A histidine in a short loop marks one edge of the site on this target, a U-box domain-containing protein from flowering plants. Beside it run helices that mix hydrophobic and charged side chains.

Target sequence: MEAGIVTALLEILNNKKLGMVDEALSIFLLLASHPSCRSEVGTTSFVEIIVQIIKEGTPKNKECALSVLLELGLNNNSLMVHALGFGLHEHLSDIAKTGTSRAQRKANSLIQLSRKCS

Starting binder, a nanobody: QVQLQESGGGLVQAGGSLRLSCAASGSTSSINAAGWYRQAPGKQRELVAVIHRSIVLYADSVKGRFTISRDNAKNTVYLQMDSLRPEDTAVYYCNADFDPFFDENYWGQGTQVTVSS

Co-folded model of the target and the binder:
Amino acid sequence: MEAGIVTALLEILNNKKLGMVDEALSIFLLLASHPSCRSEVGTTSFVEIIVQIIKEGTPKNKECALSVLLELGLNNNSLMVHALGFGLHEHLSDIAKTGTSRAQRKANSLIQLSRKCS
Amino acid sequence: QVQLQESGGGLVQAGGSLRLSCAASGSTSSINAAGWYRQAPGKQRELVAVIHRSIVLYADSVKGRFTISRDNAKNTVYLQMDSLRPEDTAVYYCNADFDPFFDENYWGQGTQVTVSS
């Protein structure tokens, strides 16, 4: 059921349509509050996209991607391990120093969460 | 402080229509992303529809029968339900977040929809 919605959102992220990335991320964040959506969203390919947005996205998209990853990671340690495999730590450290105040808090929370993995 | 209140549920015969409303109060912030969920007795809560600006998406089970929409002036999200079936019987919940605090989302208390054959 949710697979159709999640698949459509993933296609939007991959479609390279400008101005729709932040809309899709906001919907993903809302869905991440629900357990069944977390399990569908927490795939390796989605995690790679989120980490890439954290690296290269606009400031707003970075903040939202951090929130999505934090929400999913609180309930999925293997997802955090995959995110670390895509180079997440270096980008979190940078954002923790130079990001907006909200982005810094989220990056620090993710750093703490990553220390509890493995 | 922020509250979501659903209304518009009730008893309807199969093939009928209902319009659910989800009104936000207690905040000057506008609804950002919103969704409707439903939970039938003994079942898990399932996603029905989501809306954020130009993105509108539906679960396959309701495509073509349900329409999600919003009225920004009233800070309200709607679910128009047409061609209702007995399997649509559930408590319907809205869930939304608000600009600029995307990581704070809120649930309504739910509204019962009962579809008789």

Residues are numbered sequentially along each chain, without an antibody scheme. Mutations are always in the binder, and the partners they touch belong to the target. Every structure and outcome here comes from comparing computer predictions, with nothing measured. Each round builds on the best design so far, called the reference.

Problem: In the binder's CDR2 loop, Ser54 hydrogen-bonds to the target's Glu23, while Phe101 in CDR3 grazes Arg102. What do S54R and F101Y do?

Solution: Computed binding goes up, and this becomes the reference. Arg54 forms a salt bridge with Glu23, hydrogen-bonds to the Gly19 backbone and lies against Met20, while Tyr101 settles onto Arg102. Pairing opposite charges probably helps, though either mutation could contribute.

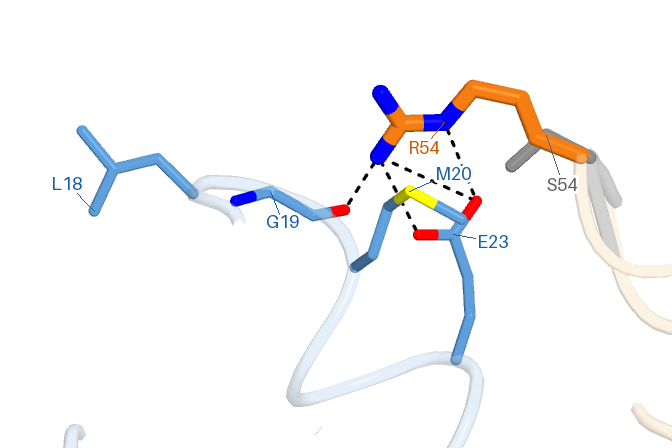
S54R near Gly19, Met20 and Glu23, with the old side chain gray, the new one orange and target residues blue. Only one of the repeated predictions is pictured each time, with dashes for its possible hydrogen bonds; the text follows the consensus of the predictions, so the two can differ.

Problem: In CDR3, Phe102 rests on Leu29, Glu63 and Cys64, and Asp103 forms salt bridges with Arg102 and Lys106. How do F102L and D103L fare?

Solution: The predicted effect is negative. Leu102 only brushes Arg102, and Leu103 touches Leu29. That hydrophobic contact seems a poor trade for the salt bridges and the ring's packing.

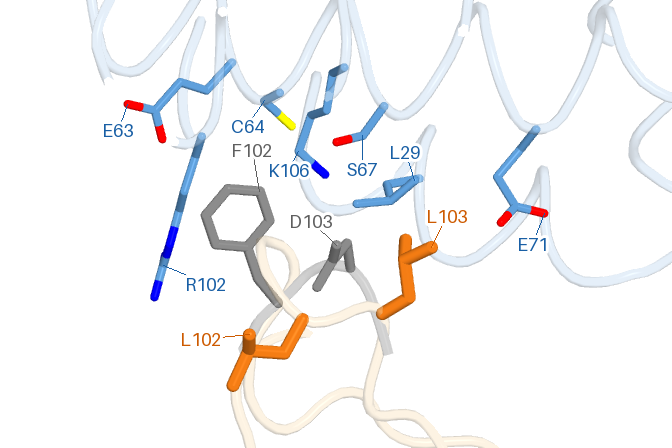
F102L and D103L near the target's Leu29, Arg102 and Lys106.

Problem: Ala33 in CDR1 touches Ser26 and Ile27. Arg53 in CDR2 pairs with Asp22 and leans on Glu23, near the like-charged Lys60. What follows from A33P and R53G?

Solution: Computed binding goes down sharply. Pro33 meets Ser26 and Leu30, but Gly53 hardly reaches Glu23. Glycine may loosen CDR2 as well as removing contacts, though its role is not isolated.

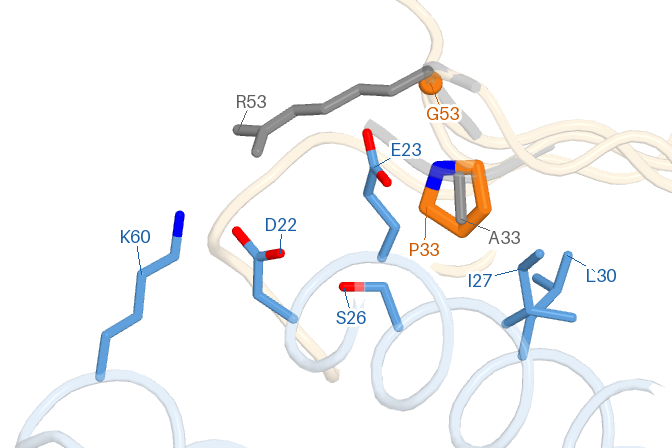
A33P and R53G near the target's Asp22, Glu23, Ser26 and Leu30.

Problem: Tyr101 lies on Arg102, and Asp103 pairs with both Arg102 and Lys106. What about Y101D with D103E?

Solution: Computed binding holds about level. Asp101 now pairs with Arg102 and Glu103 with Lys106, so the two acids appear to share a job that one did before.

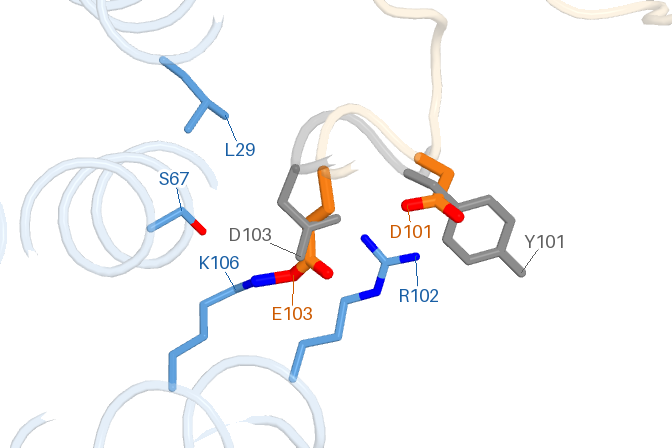
Y101D and D103E beside the target's Arg102 and Lys106.

Problem: Ala33 and CDR2's Val50 both touch Ile27 on a target helix. What happens with A33L and V50L?

Solution: The predicted effect is strongly negative, and the binder can no longer be placed reliably. Two larger side chains may crowd the helix, but there are no dependable contacts to confirm it.

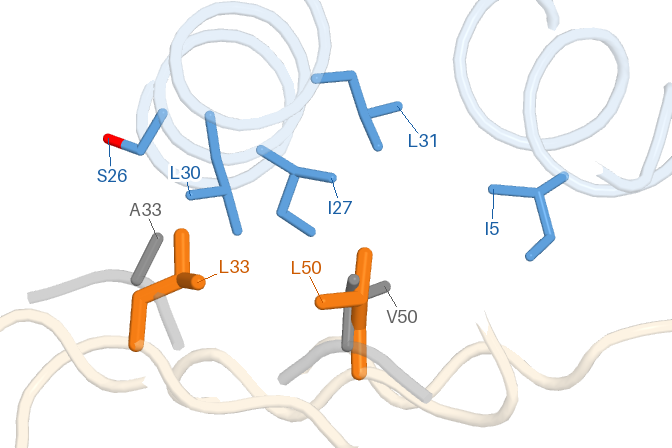
A33L and V50L with the target's Ser26, Ile27 and Leu30.

Problem: In CDR3, Asp97 sits against Leu30 and Tyr101 against Arg102. Where do D97N and Y101M lead?

Solution: The predicted effect is roughly neutral. Asn97 keeps Leu30 and adds a hydrogen bond to the Ser26 backbone, while Met101 largely lets go of Arg102. Gain and loss may cancel, or both may be minor.

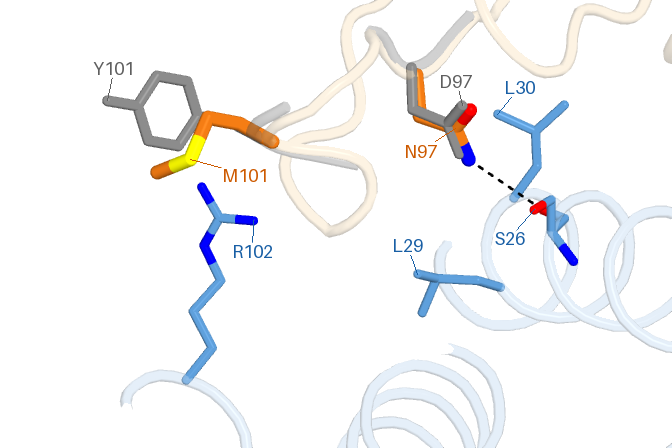
D97N and Y101M near the target's Ser26, Leu30 and Arg102.

Problem: CDR2's Ile55 nestles among Ile12, Met20, Glu23, Ala24 and Ile27, and Arg53 pairs with Asp22. How do R53Y and I55T turn out?

Solution: Computed binding goes far down, with no trustworthy arrangement of the complex. A smaller, polar threonine plausibly suits that mostly hydrophobic pocket badly, although replacing the arginine could also matter.

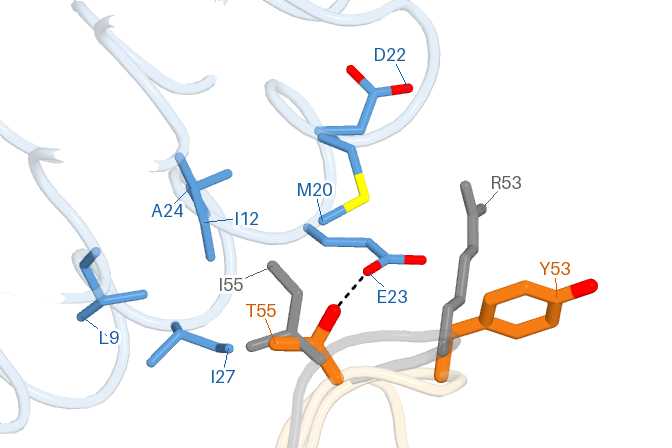
R53Y and I55T with the target's Ile12, Met20, Asp22 and Ile27.

Problem: Tyr58 in CDR2 skims Ile5, and Asp97 contacts Leu30. What comes of Y58F with D97N?

Solution: Computed binding barely moves. Phe58 stays marginal, and Asn97 again bonds to the Ser26 backbone. Seen in two neutral rounds, that bond appears to add little.

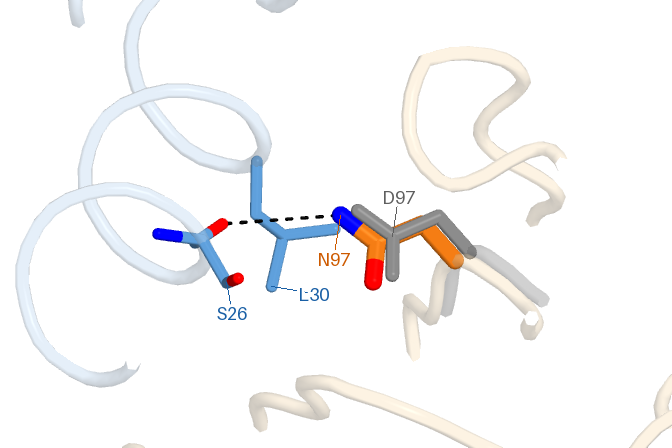
D97N beside the target's Ser26 and Leu30.

Problem: Phe102 covers Leu29, Glu63 and Cys64, while CDR3's Asn105 touches Leu30 and hydrogen-bonds to Ser33. What do F102N and N105F bring?

Solution: There is little change in computed binding. Asn102 makes almost no contact, but Phe105 spreads over Leu29, Leu30 and Ser33. The new ring may make up for the lost one.

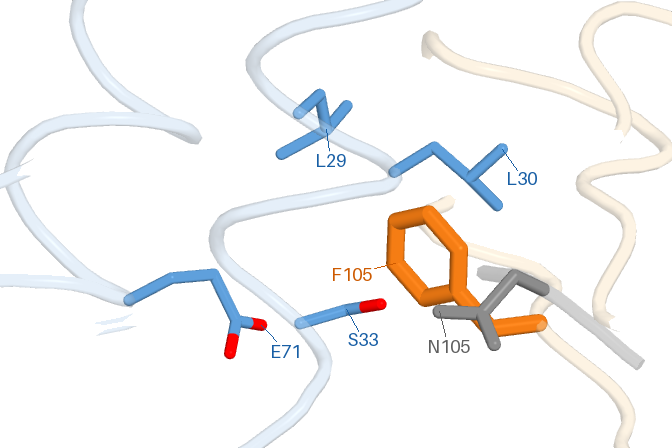
N105F beside the target's Leu29, Leu30 and Ser33.

Problem: Arg54 engages Gly19, Met20 and Glu23, and Phe102 still lies over Leu29, Glu63 and Cys64. How about R54S with F102I?

Solution: Computed binding goes down. Ser54 offers just a hydrogen bond to Glu23, and Ile102 only skims Arg102. This fits a useful role for the arginine, though the ring is lost too.

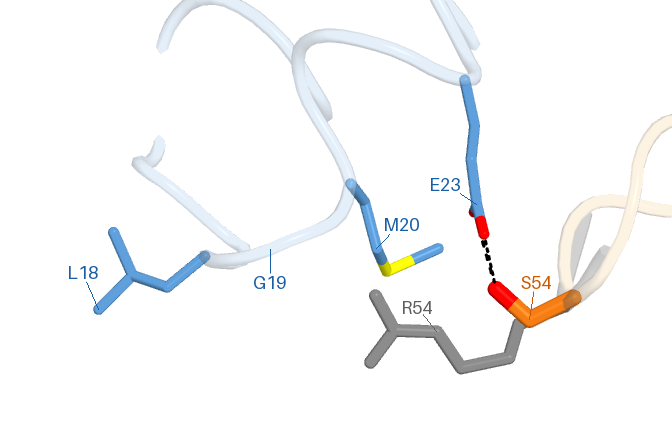
R54S near the target's Gly19, Met20 and Glu23.

Problem: Ala33 and CDR2's His52 both touch Ser26 and Ile27, with His52 also on Glu23. Asn105 meets Leu30 and Ser33, and CDR3's Phe98 has no steady partner. What results from A33P, H52N, F98L and N105I?

Solution: The predicted effect is strongly positive, and all four mutations enter the reference. Pro33 spans Ser26, Ile27 and Leu30, Asn52 hydrogen-bonds to the Glu23 backbone, and Ile105 covers Leu29, Leu30 and Ser33. Leu98 still lacks a partner. Elsewhere, the binder's Asn95 gains hydrogen bonds to Ser33 and the Leu30 backbone, while its Arg53 leaves Asp22.

A closer fit around Leu30 is a likely reason, though no single mutation can take the credit. Since proline is tolerated here, R53G looks the likelier cause of the earlier drop with A33P.

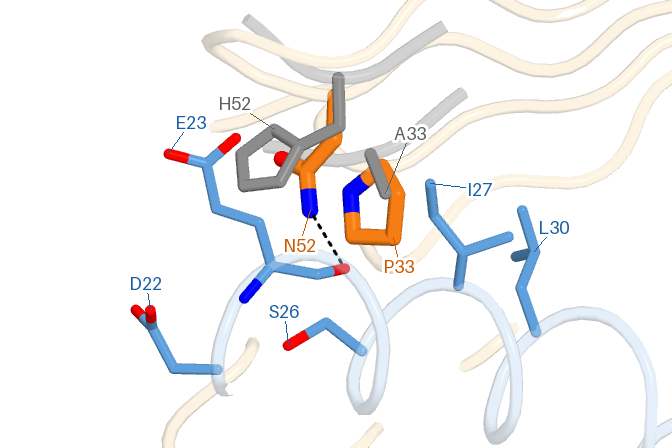
A33P and H52N near the target's Glu23, Ser26, Ile27 and Leu30.

Problem: In this reference, Asn52 bonds to Glu23. Tyr101 contacts the target's Ser101, Arg102 and Arg105, Phe102 rests on Arg105, and Asp103 engages Leu29, Ser67, Arg102 and Lys106. What do N52Y, Y101S, F102I and D103Y do?

Solution: Computed binding goes down steeply. Tyr52 and Tyr103 still touch the target, but without the old hydrogen bonds and salt bridges. The binder's Ser101 makes a backbone bond to Arg102, and Ile102 scarcely makes contact. Bulk seems a poor substitute for matched polar groups.

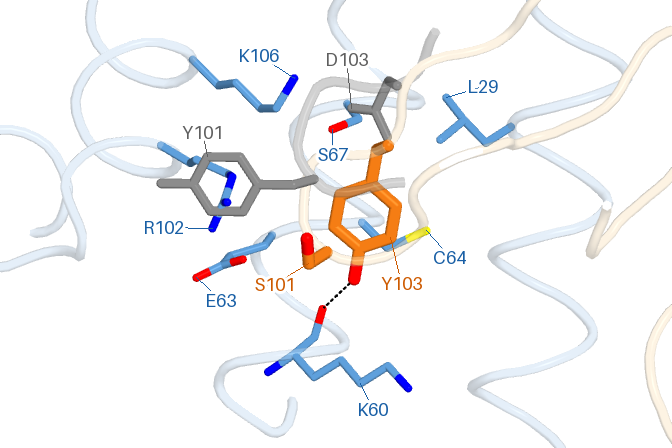
D103Y and Y101S near the target's Leu29, Ser67, Arg102 and Lys106.

Problem: Val50 touches Ile27, Ile55 fills its pocket, the Pro100 backbone bonds to Arg102, and Asp103 holds its salt bridges. What follows from V50P, I55D, P100L and D103M?

Solution: The predicted effect is large and negative. Pro50 keeps Ile27, but Asp55 has no lasting contact, Leu100 grazes Lys60, and Met103 merely rests on Ser67. Putting charge at a hydrophobic pocket and removing it from a basic patch probably both hurt.

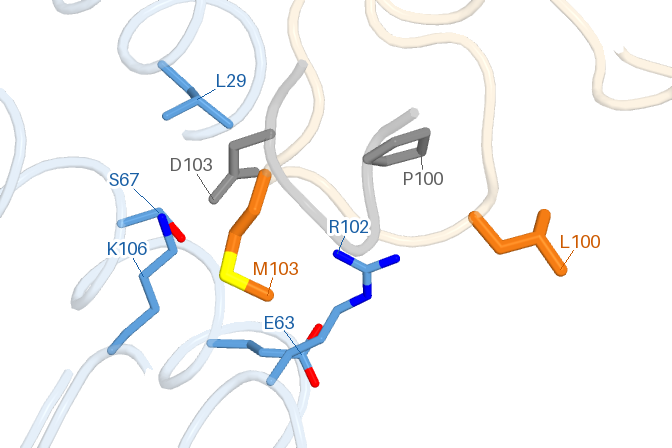
D103M and P100L near the target's Ser67, Arg102 and Lys106.

Problem: CDR3's Asn95 hydrogen-bonds to Ser33 and the Leu30 backbone, and Ile105 covers both residues plus Leu29. How do N95K and I105L fare?

Solution: Down goes computed binding. Lys95 bonds to Ser33 but no longer to the Leu30 backbone, Leu105 loses Ser33, and the binder's Trp107 gives up its bond to that serine. This corner seems sensitive to side-chain shape.

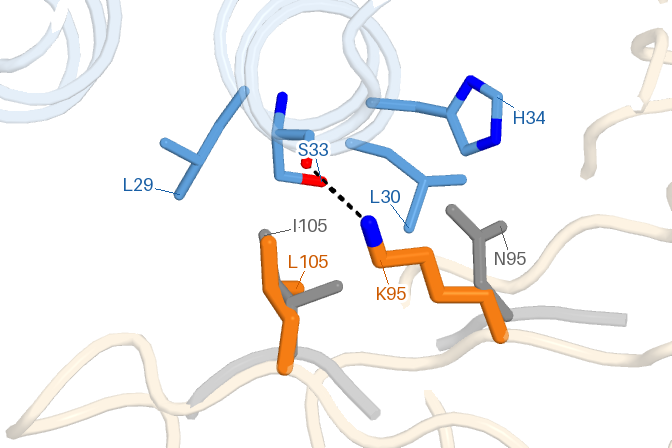
N95K and I105L beside the target's Leu29, Leu30 and Ser33.

Problem: Tyr58 only brushes Ile5, and CDR3's Ala96 hardly reaches Leu30. What happens with Y58W and A96I?

Solution: The predicted effect is heavily negative. Both new residues remain marginal, so their own contacts do not explain it. The binder's Asn95 loses its hydrogen bonds and its Tyr37 leaves Leu31, suggesting that added bulk disturbs the surroundings.

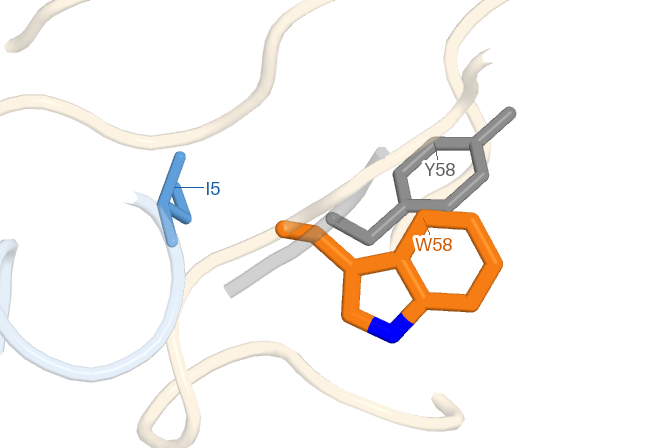
Y58W beside the target's Ile5.

Problem: Pro33 and Ile105 both lie against Leu30, which Ala96 grazes, while Arg53 skims Glu23. Where do P33V, R53K, A96D and I105P lead?

Solution: Computed binding goes down a long way. Val33 and Lys53 keep their predecessors' contacts, but Asp96 has no steady partner and Pro105 retains only Ser33. Uncovering the target's leucines, or distorting the base of CDR3, could be responsible.

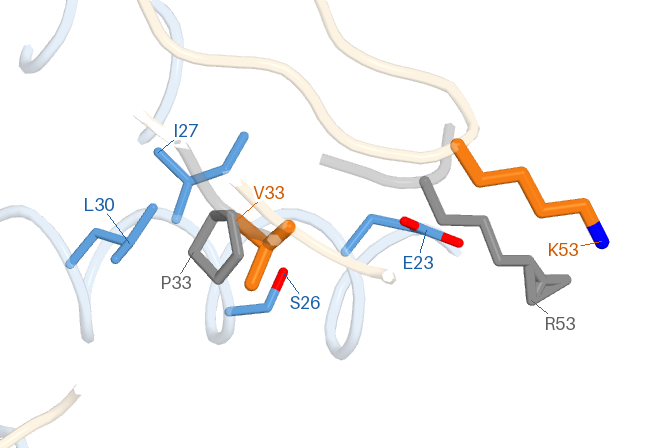
P33V and R53K near the target's Glu23, Ser26, Ile27 and Leu30.

Problem: Pro33 spans Ser26, Ile27 and Leu30, Arg54 pairs with Glu23, CDR2's Leu57 covers Ile5, Ala8 and Leu9, and Ile105 reaches from Leu29 to Ser33. What about P33A, R54T, L57I and I105L?

Solution: The predicted effect is strongly negative. Ala33 makes only faint contact, Thr54 lacks the salt bridge and hydrogen bonds, Ile57 loses Ala8, and Leu105 loses Ser33. These losses probably add up.

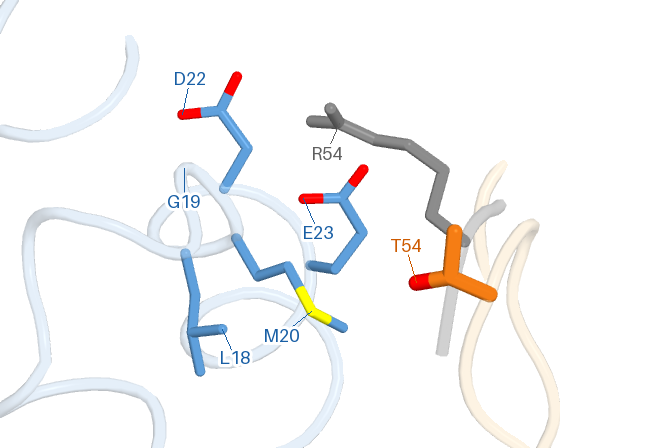
R54T near the target's Gly19, Met20 and Glu23.

The best design overall comes from round 11 and carries A33P, H52N, S54R, F98L, F101Y and N105I. Its computed binding is far above that of the start, and its interface is predicted with confidence.

Final sequence: QVQLQESGGGLVQAGGSLRLSCAASGSTSSINPAGWYRQAPGKQRELVAVINRRIVLYADSVKGRFTISRDNAKNTVYLQMDSLRPEDTAVYYCNADLDPYFDEIYWGQGTQVTVSS

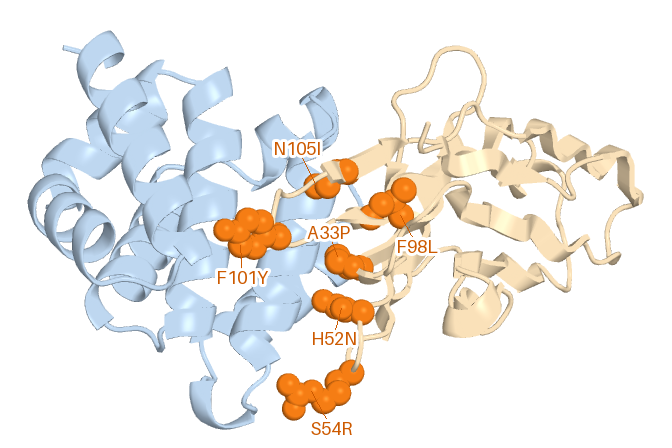
The final complex, with the target pale blue, the binder pale orange and side chains that differ from the start as orange spheres.

For this target, the predictions favor close hydrophobic cover of the helices. The binder's Pro33, Val50 and Ile105 cover the stretch from Ile27 to Leu30, Ile55 fills the pocket by Ile12 and Met20, and Leu47 and Leu57 meet Ile5. Its framework residues Arg45 and Trp107 rest against the target's His34.

They also favor matched polar groups around that core: arginine at binder position 54 for Glu23, an acid at 103 for the Arg102 and Lys106 patch, and asparagines at 52 and 95 for the target's backbone. Because mutations came in groups, these individual roles are inferred. The predictions argue against polar residues at 55, losing the charge at 103, proline at 105, and the extra bulk of leucines at 33 and 50 or larger side chains at 58 and 96.